Q: The target is thioredoxin: MRELTLYNEDNFREIERHEGVAVVRFSAPWCPPCQMSEDIFNHFAEQIESDIKVGKVNVDLAPVLTTKYEIWGMPSVLMFKDGQLVQRIPGVKSAGFYQQALLELKKGQ
The starting design is an antibody Fv: VH: QVQLVQSGAEVKKPGASVKVSCKASGYTSSNDIIHWVRQAPGQGLEWMGYIHLEVGITKYHQNFKDRVTMTRDTSISTAYMELSRLRSDDTAVYYCARTTTFYIPGIRYEYWGQGTTVTVSS VL: DIVMSQSPSSLSASVGDRVTITCKSSQSLLVSGSSKNFLAWYQQKPGKSPKLLIYWASTRASGVPDRFSGSGSGTDFTLTISSLQPEDFATYYCQQNNEIWTFGQGTKLEIK

Backbone model:
Amino acid sequence: MRELTLYNEDNFREIERHEGVAVVRFSAPWCPPCQMSEDIFNHFAEQIESDIKVGKVNVDLAPVLTTKYEIWGMPSVLMFKDGQLVQRIPGVKSAGFYQQALLELKKGQ
Amino acid sequence: QVQLVQSGAEVKKPGASVKVSCKASGYTSSNDIIHWVRQAPGQGLEWMGYIHLEVGITKYHQNFKDRVTMTRDTSISTAYMELSRLRSDDTAVYYCARTTTFYIPGIRYEYWGQGTTVTVSS
Amino acid sequence: DIVMSQSPSSLSASVGDRVTITCKSSQSLLVSGSSKNFLAWYQQKPGKSPKLLIYWASTRASGVPDRFSGSGSGTDFTLTISSLQPEDFATYYCQQNNEIWTFGQGTKLEIK
């Protein structure tokens, strides 16, 4: 079972300085769709390569990141390549959707 | 403005099945959840389950899980609830309710269909 | 399953009255790490579908008059109508909505 790193303003530089791919889910505990879909995202995260950083942000605990990355609603999954935001996936999606998005991001090198 | 229009009233015999449809008109999002709720005459509201339109995941209340199937056809903006092995105490008005899965702070919507009367009698 | 209990089951009141309806859940509805609760209030008039009034225990849904207010946390919740209008005579339901939904039995509010 893969543990997902909790990111905030204190440690998000690990994503922004990462050479490679990172996937970050923004959510909140009071967000019913976020709770409904957490297992989908966790399943996806367990299926991807170990060199890909995968983590989560609680928007109540990271207001600066939430503003910086323009999180208008939740849940949102953001994908980074070499520290740059390259894909924003709003709402609940299937694990297959996330897998396809990740594949497209890796091929666009 | 979203409106949910449900299929018309049904009269069924015990042992039969019924399939109720719930079609959205206006703007639709595949990220929405459809809940199904029934109400027997003179009784309160009873939740039956939900389906997530984008991913197709369902969750059914334990009382219905053996007999209910919820499906959707996103190409025509329609969700379905099928209840099998009907008995007389399944007589009720069946509602669909559509809620957002992409939550924007300070904005939440929830739309209900008009209800579908299902009568089960011999 | 979480049990939702409403009180009273019915009441009579006059236009202009202040009315309170209570709801108790068998388990806490407080969201871990938050001040929000997974509790909603609905209004239903005869022959009509339910209408969402309050969510997160105290947040009014869009278009709901400010005479409707919700309060409470954990297991005990209250819906208050501060000055009844003719259109407020209906049945009111509380609901827990942490992923699945559970409704209370309802409270019928009748004109005196």
């Amino acid at each position: 079972m893969r543990e997902l790193t909790l990111y905030n303003e204190d440690n998000f530089r690990e994503i922004e300085r990462h050479e490679g791919v990172a996937v970050v889910r923004f959510s909140a505990p009071w967000c019913p769709p976020c709770q409904m879909s957490e297992d989908i995202f966790n399943h996806f995260a367990e299926q991807i390569e170990s060199d890909i950083k995968v983590g989560k942000v609680n928007v109540d605990l990271a207001p600066v990141l939430t503003t910086k990355y323009e999180i208008w609603g939740m849940p949102s999954v953001l994908m980074f390549k070499d520290g740059q935001l390259v894909q924003r996936i709003p709402g609940v999606k299937s694990a297959g959707f996330y897998q396809q998005a990740l594949l497209e991001l890796k091929k666009g090198q | 403005q979203v409106q949910l229009v449900q299929s018309g009233a049904e009269v069924k015999k015990p042992g039969a099945s019924v399939k109720v449809s719930c079609k959205a008109s206006g703007y639709t999002s595949s990220n929405d959840i459809i809940h199904w709720v029934r109400q027997a005459p003179g009784q309160g509201l009873e939740w039956m389950g939900y389906i997530h339109l984008e991913v197709g995941i369902t969750k059914y209340h334990q009382n219905f899980k053996d007999r209910v199937t919820m499906t959707r056809d996103t190409s025509i903006s329609t969700a379905y609830m099928e209840l099998s092995r009907l008995r007389s105490d399944d007589t009720a008005v069946y509602y669909c309710a559509r809620t957002t899965t992409f939550y924007i702070p300070g904005i939440r919507y929830e739309y209900w269909g008009q209800g579908t009367t299902v009568t089960v009698s011999s | 399953d979480i049990v939702m209990s409403q009180s009273p089951s019915s009441l009579s009141a006059s236009v202009g009255d202040r009315v309170t309806i209570t709801c108790k859940s068998s388990q806490s509805l407080l969201v871990s790490g938050s001040s929000k609760n997974f509790l909603a209030w609905y209004q239903q008039k005869p022959g009509k579908s339910p209408k969402l009034l309050i969510y997160w225990a105290s947040t009014r849904a869009s278009g709901v008059p400010d005479r409707f207010s919700g309060s409470g946390s954990g297991t005990d919740f209250t819906l208050t109508i501060s000055s009844l209008q003719p259109e407020d005579f209906a049945t009111y339901y509380c609901q827990q909505n942490n992923e699945i939904w559970t409704f209370g039995q309802g409270t019928k509010l009748e004109i005196k």
How does it sit on the target?

A: Every structure and binding effect here is computed, not measured. HC and LC mark the antibody's heavy and light chains, each numbered sequentially; residues without a chain label are the target's.

Target W30, in a loop, is surrounded by LC V31, LC K36, LC F38, LC W56 and HC Y103, which also reaches M74. On the neighbouring helix, P33 meets HC T101, while M36 lies against HC I33 and HC Y50. In another loop, V92 touches HC H52 and HC V55, and its backbone hydrogen-bonds to HC N31.

Q: Could HC I33F/LC F38W weaken the interaction with the target?

A: Unlikely; it is predicted to strengthen it greatly. In CDR-H1, the isoleucine touches only M36, whereas phenylalanine spans P33, M36 and V92. In CDR-L1, tryptophan keeps the old contact with W30 and extends to P32 and Q35. Elsewhere, HC T101 settles against V92 with a backbone hydrogen bond, and HC F102 meets P75.

The larger rings probably fill space along the helix, though neither substitution can be credited alone. This variant becomes the reference, the best design so far, on which further substitutions are made.

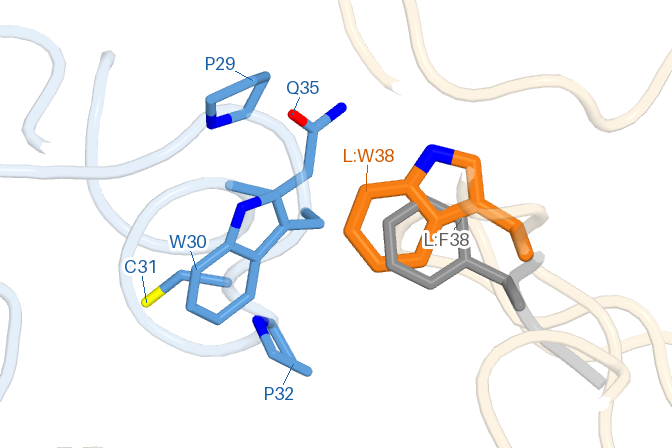
LC F38W, with the old side chain gray, the new one orange, and target P29, W30, C31, P32 and Q35 blue. Only one of the repeated predictions is pictured each time, with dashes for its possible hydrogen bonds; some don't hold up in repeat predictions, and the text doesn't count them.

Q: Is the effect of HC L53P on affinity positive, negative, or null?

A: Positive, by prediction. Neither leucine nor proline at this CDR-H2 position keeps a lasting contact with the target, although HC Y109 now rests against P32. Proline restricts the backbone and may steady the loop, but the contacts do not directly explain the gain. The substitution joins the reference.

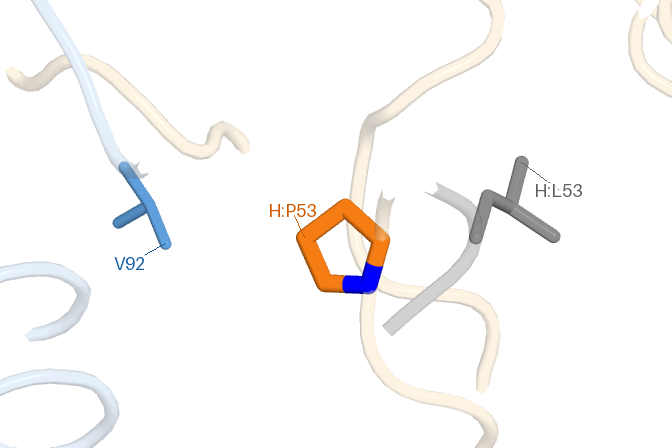
HC L53P, shown with target V92.

Q: Does the binder bind the target better with HC Y103F/LC S32N?

A: Yes, it is expected to bind better. In the reference, HC Y103 in CDR-H3 lies against W30 and P33, its backbone hydrogen-bonded to that of M74. Phenylalanine keeps all this and adds P32, which HC Y109 releases. In CDR-L1, asparagine only grazes P29, as serine does.

A ring without a hydroxyl may suit this nonpolar patch better, but the two effects cannot be separated. Both substitutions enter the reference.

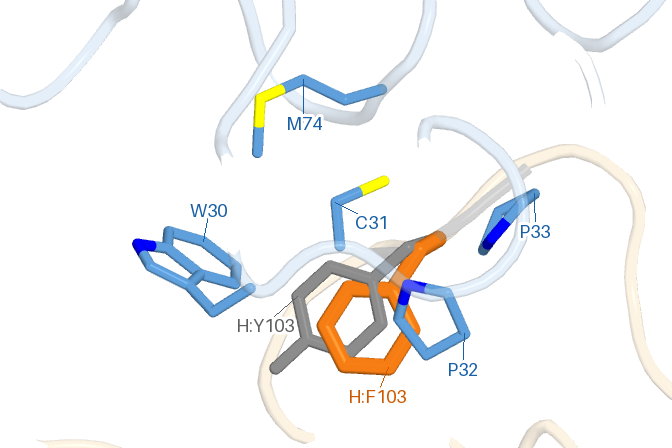
HC Y103F beside target W30, C31, P32, P33 and M74.

Q: Could HC E54F/HC T101S weaken the interaction?

A: Yes, it likely weakens it severely. In the reference, HC E54 in CDR-H2 touches S94, and HC T101 in CDR-H3 holds V92 through packing and a backbone hydrogen bond. The variant cannot be placed reliably, so its contacts are unknown. Losing threonine's methyl group could matter, as could putting a bulky ring beside a polar serine. The reference stands.

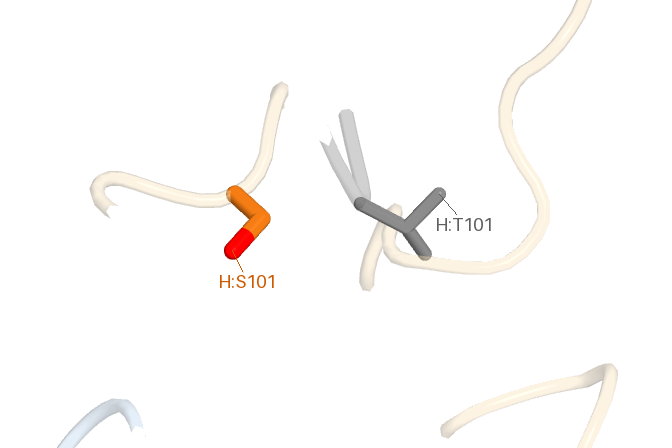
HC T101S, with the old binder laid onto the new pose and no target residue near enough to draw.

Q: Is the effect of HC F103K/LC E99I positive, negative, or null?

A: Strongly negative in the prediction, so neither is kept. Lysine puts a flexible, charged chain in place of the ring lying on W30, P32 and P33. LC E99, in CDR-L3, only brushes M36 beforehand. No trustworthy pose emerges, and although the lost ring is the likelier cause, that is an inference.

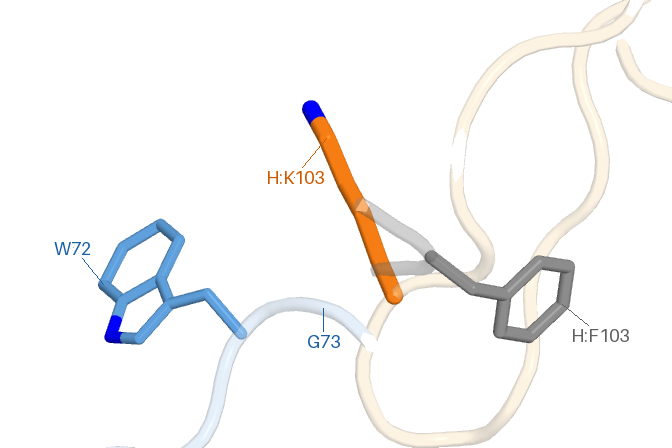
HC F103K with target W72 and G73, the old binder superimposed on the new pose.

Q: Does the antibody bind better with HC F33I/HC T101E?

A: No, predicted binding is far worse. Back as isoleucine, HC 33 loses P33 and V92 and scarcely reaches M36. Glutamate at HC 101 gives up both the packing and the hydrogen bond with V92. The antibody shifts: HC H52 meets M36 and V92, and HC E54 meets K93, but HC F102 leaves M74, P90 and G91. Less bulk and a new charge near the nonpolar V92 may both contribute. The reference is unchanged.

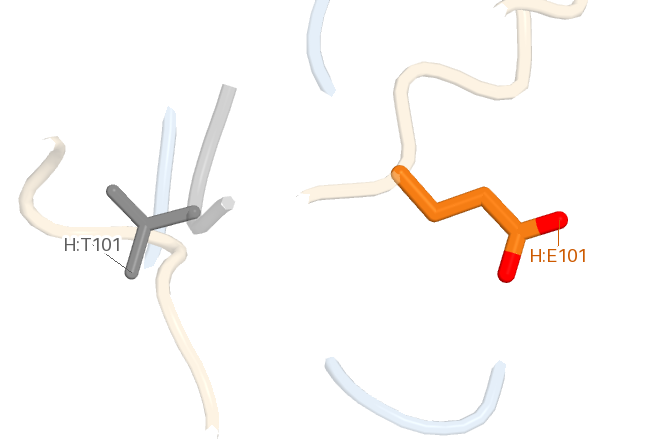
HC T101E, with the old binder overlaid on the new pose and no target residue within drawing range.

Q: Could HC F102N alone weaken the interaction?

A: Yes, a large loss is predicted. This CDR-H3 phenylalanine lies across G73, M74, P90 and G91, where the glycines leave backbone accessible to a flat ring. Small, polar asparagine probably cannot cover that surface, and the variant has no dependable pose. Phenylalanine stays.

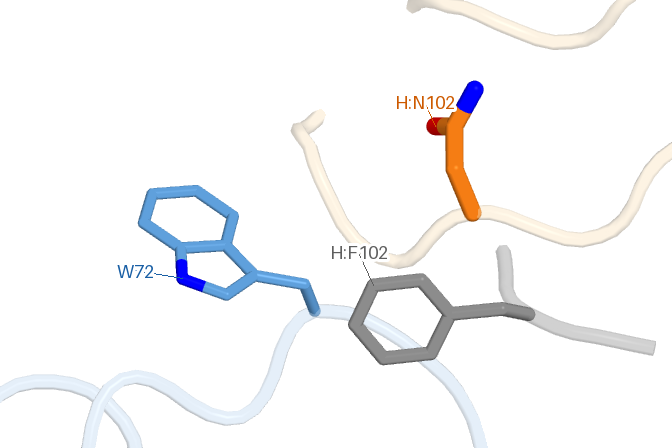
HC F102N with target W72, the old binder laid onto the new pose.

Q: Is HC E54Q/HC F103L positive, negative, or null for affinity?

A: Negative, by a wide computed margin. Glutamine removes the charge next to S94, while leucine replaces the ring against W30, P32 and P33. The resulting placement is too uncertain to give contacts. Hydrophobicity alone may be insufficient at HC 103, but the glutamine could also be responsible. Neither is carried forward.

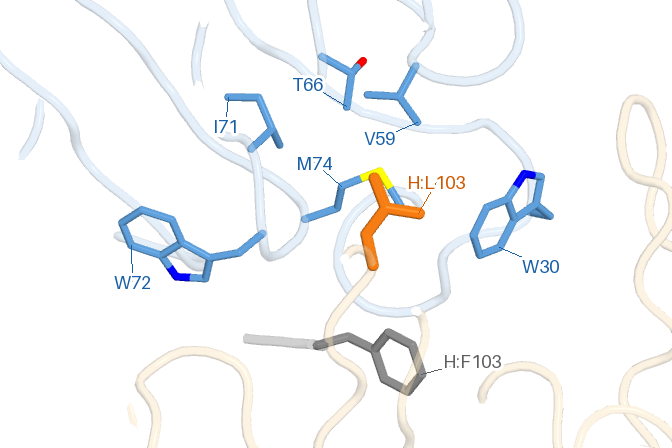
HC F103L with target W30, V59, T66, I71, W72 and M74, the old binder overlaid on the new pose.

Q: Is binding better with HC F102L?

A: No, it is modelled as much worse. Leucine still touches G73, M74, P90 and G91, while HC H52 gains V92 and HC V55 gains I40, so the contacts do not account for the loss. Taken with asparagine, this suggests that the site prefers a broad aromatic face to a smaller side chain, polar or not. The reference keeps its phenylalanine.

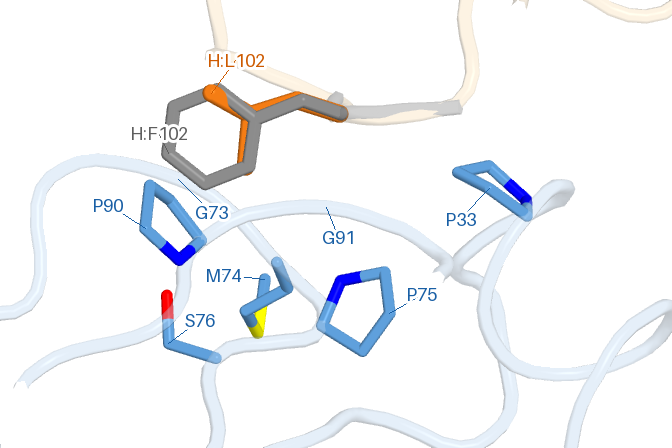
HC F102L among target P33, G73, M74, P75, S76, P90 and G91.

Q: Could HC P105Y/LC E99K weaken the interaction?

A: Yes, it is expected to weaken it sharply, and the pair is dropped. HC P105 in CDR-H3 only skims W72, as LC E99 does M36, and the variant has no convincing pose. Such light contacts explain little. Removing proline may loosen the loop, or the charge reversal may be unfavorable.

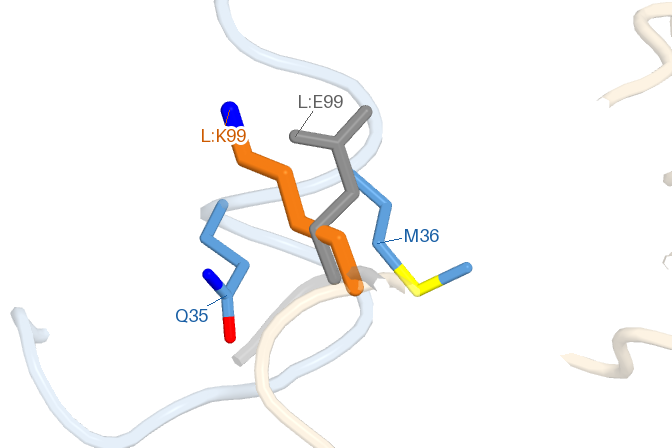
LC E99K near target Q35 and M36.

Q: Is the effect of HC F103D/LC G33M positive, negative, or null?

A: Heavily negative, as computed. Aspartate replaces the ring on W30, P32 and P33 with a short, charged group that is costly to bury. Methionine adds bulk to CDR-L1 where glycine just reaches P29. With the new pose unresolved, either could contribute, though the result echoes the variant with lysine at HC 103. The reference stays.

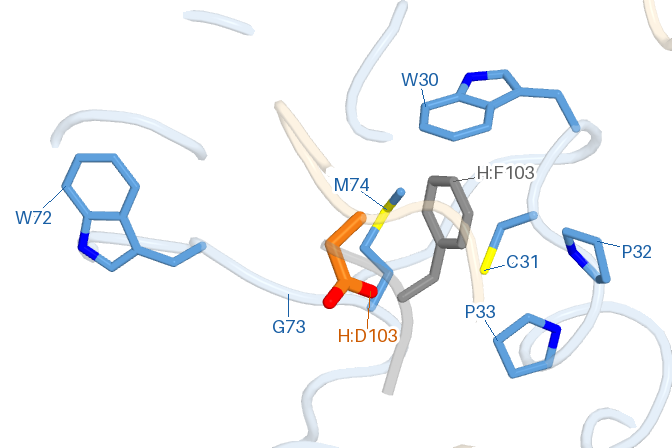
HC F103D with target W30, P32, P33, M74 and their neighbours.

Q: Does HC F102M/HC I104M make the antibody bind better?

A: No, the prediction is far worse. Methionine at HC 102 loses the ring's seat on G73, M74, P90 and G91 and merely grazes W72. HC 104 stays marginal, moving from W72 and G73 to I71 and W72. As the antibody shifts, HC N31 gains P33 and hydrogen bonds to the M74 and V92 backbones, but HC T101 loses V92 and HC F103 loses P32. This fits a need for the ring at HC 102 without isolating it. Neither substitution is retained.

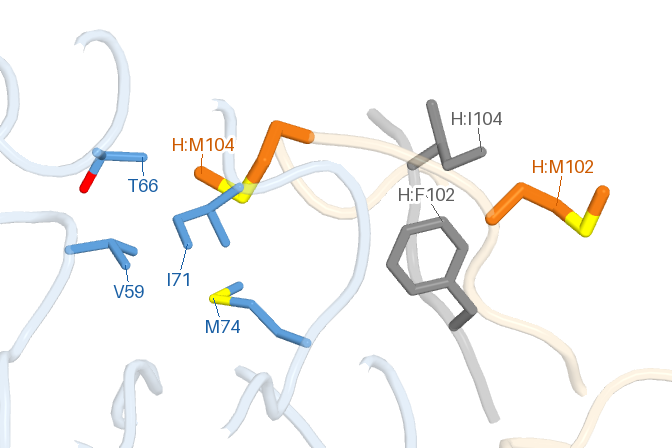
HC F102M/HC I104M with target V59, T66, I71 and M74, the old binder superimposed on the new pose.

Q: Could HC Y50F weaken the interaction?

A: Yes, it is predicted to weaken it, though less drastically. Both rings at this CDR-H2 position rest on M36, and HC E54 gains K93, so the contacts leave the loss unexplained. The hydroxyl may help organize the antibody's own surface. Tyrosine remains.

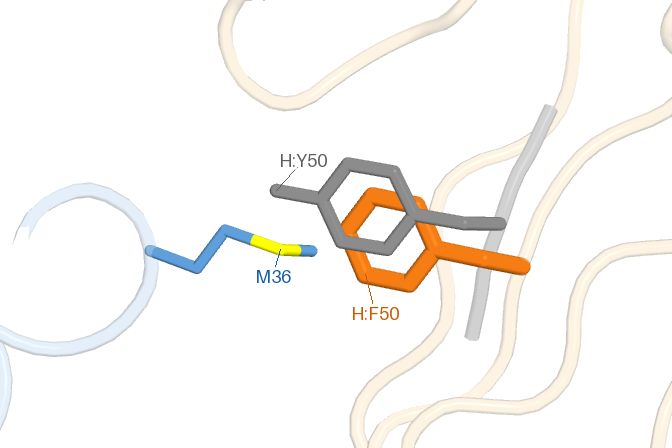
HC Y50F beside target M36.

Q: Is HC T101D/HC F103W positive, negative, or null for affinity?

A: Very negative, according to the prediction. Aspartate still touches V92 and hydrogen-bonds to its backbone, but threonine's backbone-to-backbone pairing is gone. Tryptophan keeps W30, P33 and the backbone bond to M74, while trading packing on P32 for M74. HC H52 also gains V92. A charge beside V92 or an oversized ring could outweigh the surviving contacts. The reference holds.

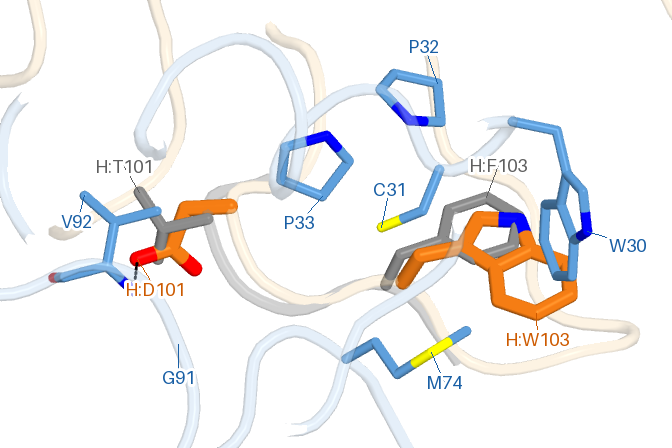
HC T101D/HC F103W with target W30, C31, P32, P33, M74, G91 and V92.

Q: Which design ranks best overall?

A: The one carrying HC I33F/HC L53P/HC Y103F/LC S32N/LC F38W, which has a confidently modelled interface and is predicted to bind far better than the start. Its sequence is: VH: QVQLVQSGAEVKKPGASVKVSCKASGYTSSNDFIHWVRQAPGQGLEWMGYIHPEVGITKYHQNFKDRVTMTRDTSISTAYMELSRLRSDDTAVYYCARTTTFFIPGIRYEYWGQGTTVTVSS VL: DIVMSQSPSSLSASVGDRVTITCKSSQSLLVNGSSKNWLAWYQQKPGKSPKLLIYWASTRASGVPDRFSGSGSGTDFTLTISSLQPEDFATYYCQQNNEIWTFGQGTKLEIK

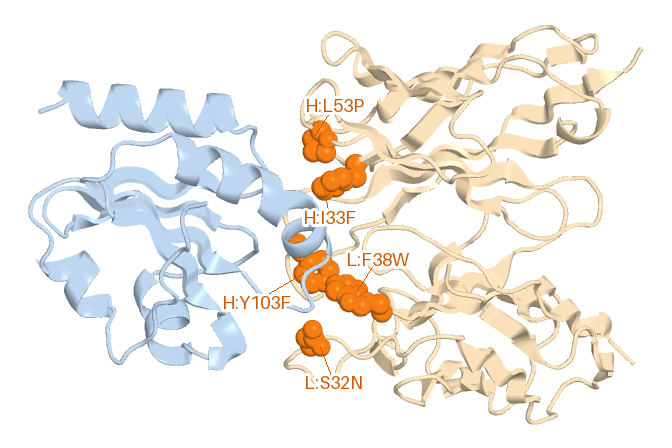
The whole final complex, with the target pale blue, the binder pale orange, and side chains that differ from the start as orange spheres.

Q: What does this target want from a binder?

A: The predictions favor aromatic rings fitted to a largely nonpolar surface. The clearest case is phenylalanine at HC 102, over G73, M74, P90 and G91. Paired substitutions also support phenylalanine at HC 103 against W30, P32 and P33, phenylalanine at HC 33 across P33, M36 and V92, and tryptophan at LC 38, which joins LC V31, LC K36 and LC W56 around W30.

Backbone hydrogen bonds from HC 103 to M74 and from HC T101 to V92 accompany that packing. Tyrosine is preferred to phenylalanine at HC 50, and proline to leucine at HC 53.

The predictions argue against smaller, nonaromatic side chains at HC 102. With less certainty about individual causes, they also disfavor charge or a marked size change at HC 101 and HC 103. Touching the same target residues is no guarantee of the same predicted affinity.